# Interface edits in a minibinder against a putative pre-16S rRNA nuclease

The target is a bacterial protein annotated as a putative pre-16S rRNA nuclease.

Target sequence: MTVDFARRRGRVLGVDLGLQRTGLALSDELGLTTRGLDNLVPRSRAEDVAFLVALCREHGVVDVAVGLPLMPRSGDDSPMARRARGFAAALDDALKAAGLDVFVHLVDERGTSKEAAQRLVASDTKKRRRKELIDSEAARLLTEDVLARRR

Starting minibinder, 66 residues: SFEELFDAFKDDGDDEAFNILVELAESAGIDFDYDLNSADEIEFFKKNFPKLRKAYKKYIKRLKAQ

Predicted starting complex, target first:
Amino acid sequence: MTVDFARRRGRVLGVDLGLQRTGLALSDELGLTTRGLDNLVPRSRAEDVAFLVALCREHGVVDVAVGLPLMPRSGDDSPMARRARGFAAALDDALKAAGLDVFVHLVDERGTSKEAAQRLVASDTKKRRRKELIDSEAARLLTEDVLARRR
Amino acid sequence: SFEELFDAFKDDGDDEAFNILVELAESAGIDFDYDLNSADEIEFFKKNFPKLRKAYKKYIKRLKAQ
Repeated sequence: MTVDFARRRGRVLGVDLGLQRTGLALSDELGLTTRGLDNLVPRSRAEDVAFLVALCREHGVVDVAVGLPLMPRSGDDSPMARRARGFAAALDDALKAAGLDVFVHLVDERGTSKEAAQRLVASDTKKRRRKELIDSEAARLLTEDVLARRR
Repeated sequence: SFEELFDAFKDDGDDEAFNILVELAESAGIDFDYDLNSADEIEFFKKNFPKLRKAYKKYIKRLKAQ
């Protein structure tokens, strides 16, 4: 018996915010597979938010996972974590203004997504390519975290 | 050094360097605007180098005193 919950049918977009590259990943419509997308080269927050809103509309995204890089030991907000919170809030506002029913999630990155991504990327990969793959893989793991919450 | 910190942020996109630079700015009473693009972030820090450099010296002094 197939469960017809509209909010569980739709893609999850994973977003790993960075200063030079923002990692992106997307699930399939049923949430069974995930894949990395080309990284976003950051511009202003408003421009990047607008890009992600358009992406969400185009692909039928219903959930966005935004990484939250808390301080490793204390769990306090770093400036990067404050950047992520502001980005997520701006994205949430823009999605609502666009009339899209999309939930934005902040996903704690401490010792899970980024470290796991580093272990998955081969050590003999070129340094620049390795950084790109780590960002895409980190975004994919954020996407998986949100997908796991649907269970 | 402060120059090495700024170069790590500018050239490598180092998150820790960014965190320290923003915290230095805040300690000097300078609010960081998270809406800036990359070029404007670089210019923001450059415009504030004298204050950031002074804050950096205080920061390093406190670390050495611990």

The site on the target includes a loop bearing L19 and Q20, the stretch from R43 to R45, and a helix bearing P79, M80, R82 and R83. All structures and binding outcomes here are computed predictions, with no experiment behind them. Each mutant is made from the current lead, the best design so far, and compared with it.

## The target's L19, Q20 and M80

For G13L, predicted binding deteriorates relative to the starting design. Glycine in this binder loop only grazes target L19 and Q20, whereas leucine rests against both. The backbone hydrogen bond to Q20 also shifts from binder D11 to D12, suggesting that the larger residue disturbs the local backbone. The edit is dropped.

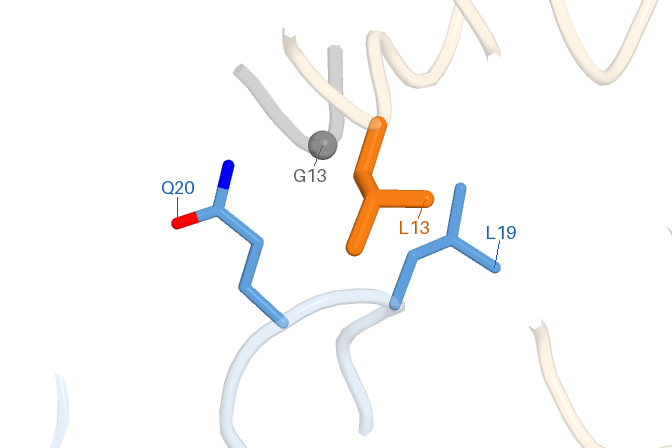
G13L beside target L19 and Q20, with the old side chain in gray, the new one in orange and target residues in blue. In every panel, a dashed line is a polar contact in that particular model; the description keeps to bonds found in a majority of the models.

With S38F, the binder is predicted to grip the target better. Serine in binder helix 3 hardly reaches target L19 and P42, while phenylalanine lies against L19 and Q20. The ring probably helps by covering the hydrophobic leucine. This mutant becomes the current lead.

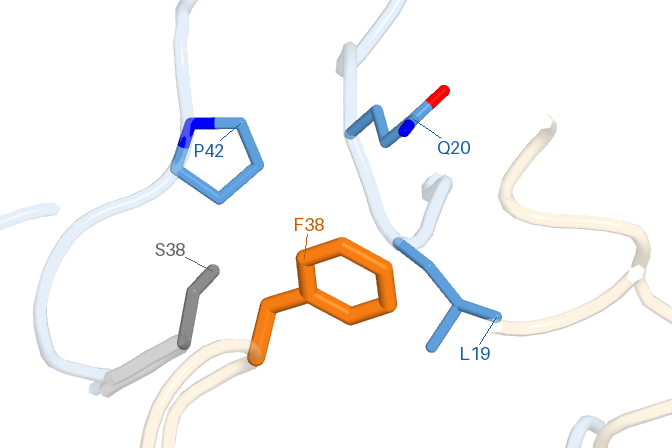
S38F with target L19, Q20 and P42.

Carrying A8D/D15E, the binder improves in modelled binding. Position 8, in binder helix 1, has no lasting target contact before or after, and position 15, in helix 2, sits against target M80 in both forms. The contacts do not explain the gain, and neither edit can be credited alone. Both are carried forward.

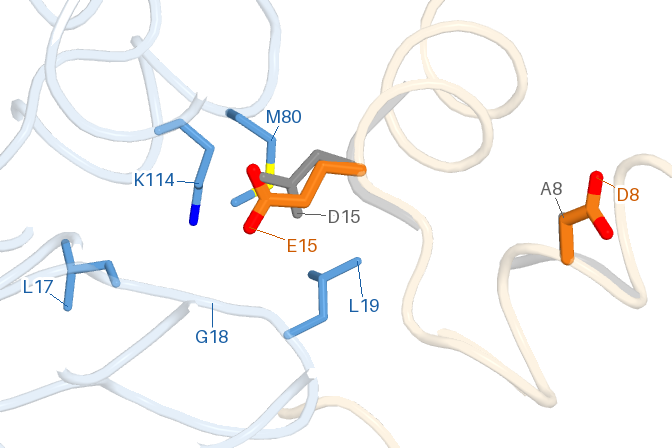
A8D/D15E with target L17, G18, L19, M80 and K114.

## The binder's loops and the target's arginines

Evaluating D35A suggests better binding to the target. This binder loop residue gives up a salt bridge to target R45, which alanine only brushes. Meanwhile, binder F18 gains contact with target R83, and binder N37 settles against target R43. Releasing the salt bridge may let the surrounding interface seat more closely. The current lead now carries A8D/D15E/D35A/S38F.

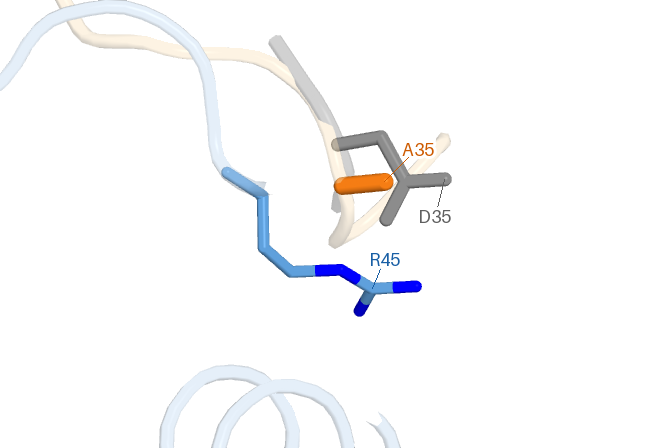
D35A beside target R45.

For D14E, computed binding deteriorates sharply. Aspartate in this binder loop scarcely meets target L19, while the longer glutamate presses against L19 and Q20 and hydrogen-bonds to Q20. However, binder F9 loses its contact with L19, and D11 loses its backbone hydrogen bond to Q20. The new interactions appear to displace more valuable ones, and the edit is discarded.

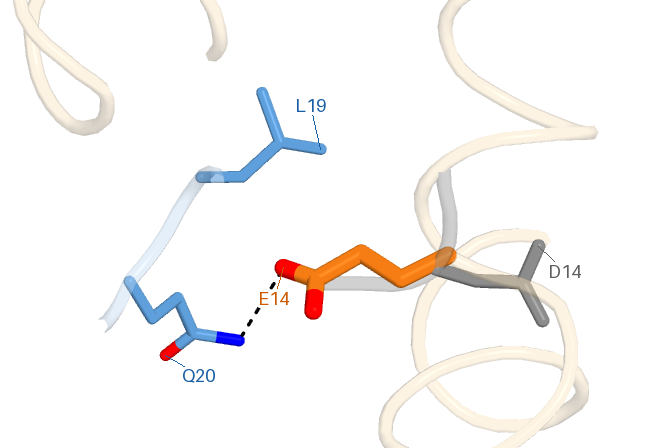
D14E beside target L19 and Q20.

With E41M, the binder is expected to grip the target about as well as the current lead. This helix 3 residue trades a salt bridge with target R83 for nonpolar contact with target L19. Binder Y34 gains a backbone hydrogen bond to target R45, while binder F18 and N37 lose contact with target R83 and R43, respectively. Gains and losses may cancel, and E41 stays.

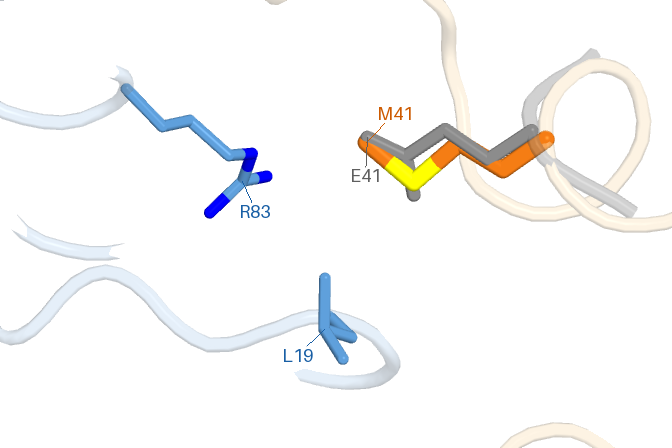
E41M with target L19 and R83.

Carrying D14T/N37S, the binder is essentially unchanged in predicted binding. Both edits lie in binder loops. Threonine remains at the fringe of target L19, as aspartate does, and serine preserves the contact with target R43. These short polar replacements seem tolerated together, but are not kept.

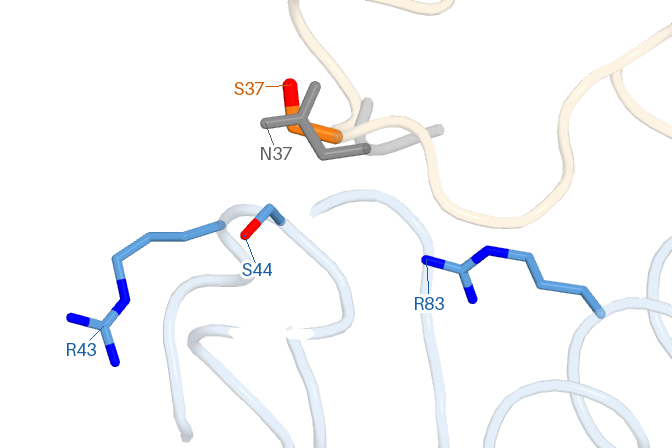
N37S with target R43, S44 and R83.

## Binder helix 1 and target Q20

Modelling K10R suggests little change in binding. Lysine and arginine are both positively charged, and each only skims target Q20 from this binder position. The current lead stands.

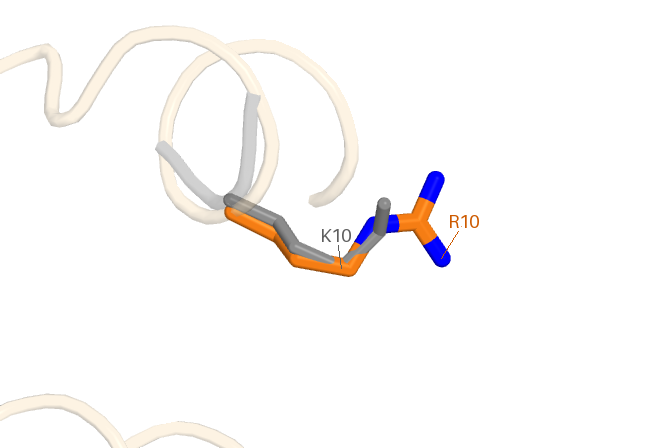
K10R, with no target residue near enough to be drawn.

For D11F, predicted binding stays about level with the current lead. The hydrogen bond to target Q20 survives because it uses the binder's backbone, which may explain why such a different side chain matters so little. The edit is not adopted.

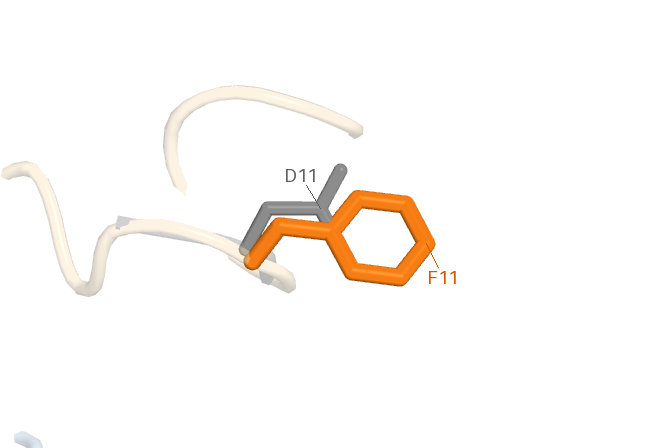
D11F, with no target residue within drawing range.

## Binder helix 2 and the target's P79 to R83 stretch

With F18W/A35M, the binder is predicted to grip the target far worse. Tryptophan in helix 2 meets the same target residues as phenylalanine: L19, P79, M80 and R83. Methionine in the loop now lies against target R45, and binder D11 loses its backbone hydrogen bond to target Q20. Added bulk may shift the binder, though neither edit can be blamed alone. Both are dropped.

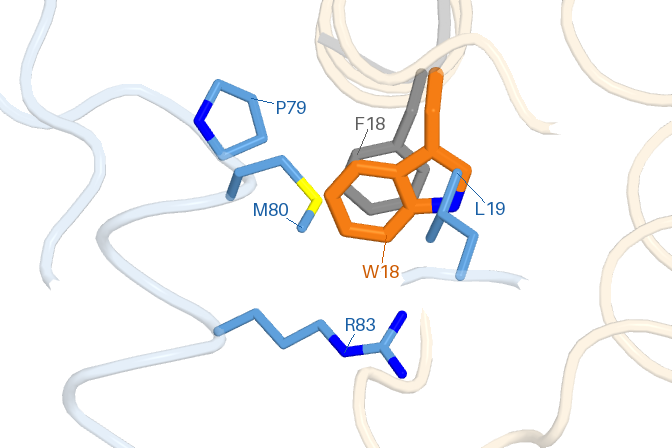
F18W among target L19, P79, M80 and R83.

Carrying N19V/L36F, the binder is severely impaired in modelled binding. Binder N19 contacts target P79 and M80 and hydrogen-bonds to the M80 backbone, whereas valine, lacking a polar side chain, keeps only P79. Binder loop position 36 stays marginal to target R83. The D11 backbone bond to target Q20 and the E23 contact with target P79 also disappear. Losing the asparagine amide is a plausible cause, but L36F may contribute. Neither edit is kept.

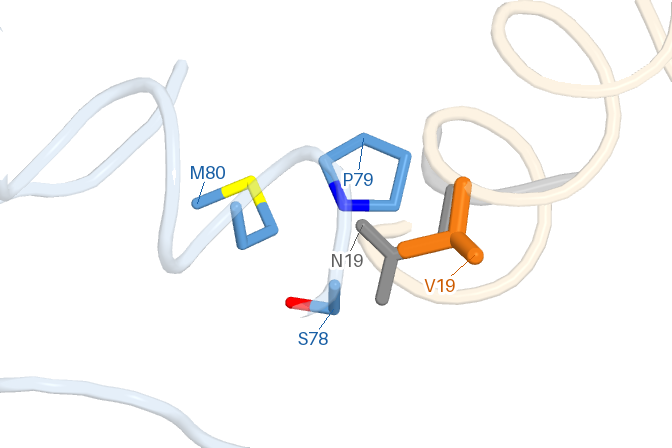
N19V with target S78, P79 and M80.

## Contacts around target Q20, P79, R45 and M80

Evaluating K10E/D12N suggests roughly unchanged binding. In binder helix 1, position 10 still only grazes target Q20, and position 12 only grazes Q20 and K131. Such peripheral positions appear to tolerate the paired charge changes. The current lead is retained.

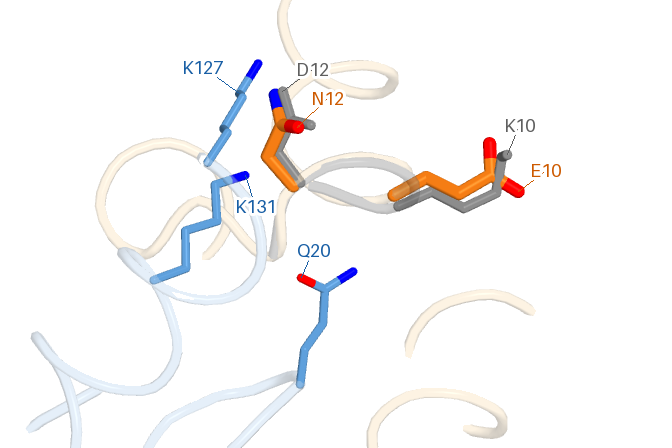
K10E/D12N with target Q20, K127 and K131.

For E23L, computed binding remains about the same. Both glutamate and leucine in binder helix 2 rest on target P79, so this contact probably depends on side-chain carbons more than on charge. The edit is set aside.

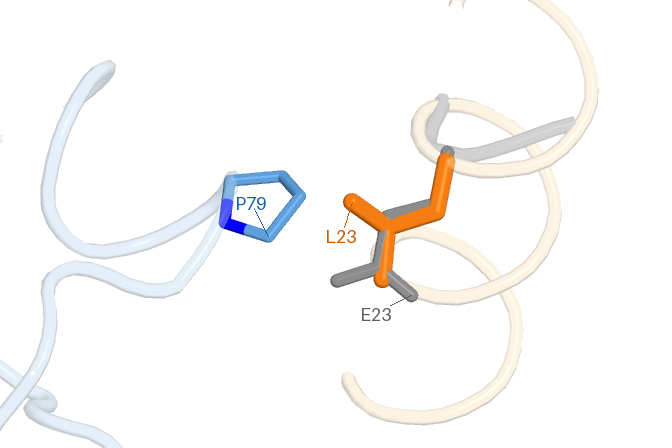
E23L beside target P79.

With A35G, the binder's predicted grip is much the same as the current lead's. Glycine, like alanine, hardly reaches target R45, consistent with a small, uncharged residue being sufficient in this binder loop. Alanine stays.

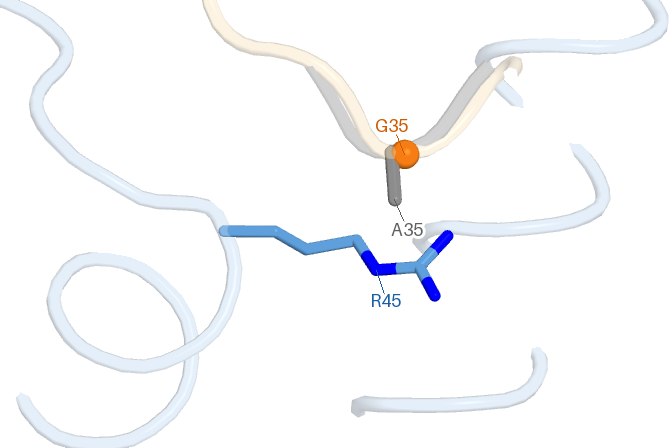
A35G beside target R45.

Carrying D14E/A35G, the binder is greatly impaired in predicted binding. Binder E14 again lies against target L19 and Q20 and hydrogen-bonds to Q20, and the D11 backbone bond is again lost. Binder G35 only brushes target S44 and R45. Since A35G alone is neutral and D14E alone is strongly unfavorable, D14E is the likely cause. The pair is discarded.

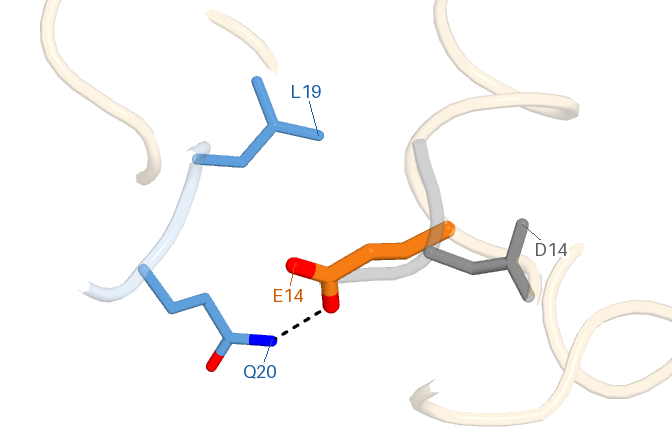
D14E with target L19 and Q20.

Modelling E15M suggests much poorer binding to the target. Both side chains in binder helix 2 contact target M80, so the contacts leave the drop unexplained. The negative charge, shared by the starting aspartate, may suit nearby target K114, although no salt bridge is evident. The edit is not kept.

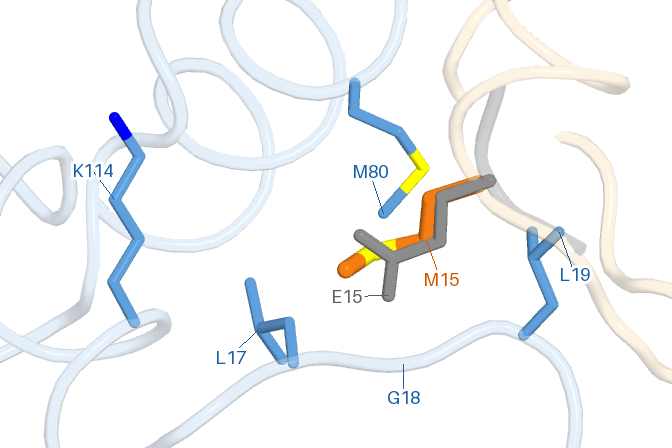
E15M with target L17, G18, L19, M80 and K114.

## The whole interface

The best design carries A8D/D15E/D35A/S38F. Its interface is modelled with confidence, and its predicted binding is far better than that of the starting design.

Final sequence: SFEELFDDFKDDGDEEAFNILVELAESAGIDFDYALNFADEIEFFKKNFPKLRKAYKKYIKRLKAQ

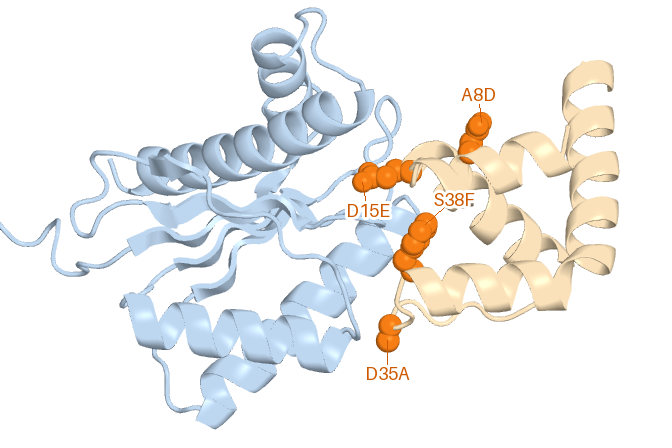
The final complex, with the target in pale blue, the binder in pale orange and side chains that differ from the start as orange spheres.

The predictions favor aromatic cover for target L19, supplied by binder F9, F18 and F38, with F18 also spanning target P79, M80 and R83. Binder V22 and E23 offer carbon surface to target P79, where leucine at 23 serves about equally well. Polar contacts surround this core: binder N19 bonds to the target's M80 backbone, binder E26 and Y34 engage target R82, and binder E41 makes a replaceable salt bridge with target R83. The roles of F9, V22, E26 and Y34 rest on modelled contacts alone.

On the binder, the predictions also favor an acidic residue at 15, a small uncharged one at 35, glycine at 13 and a short side chain at 14. They disfavor G13L, D14E and E15M, as well as the pairs F18W/A35M and N19V/L36F. The backbone at binder position 11 is best left bonded to target Q20, since every mutant that loses this bond has poorer predicted binding, even when it adds contacts elsewhere.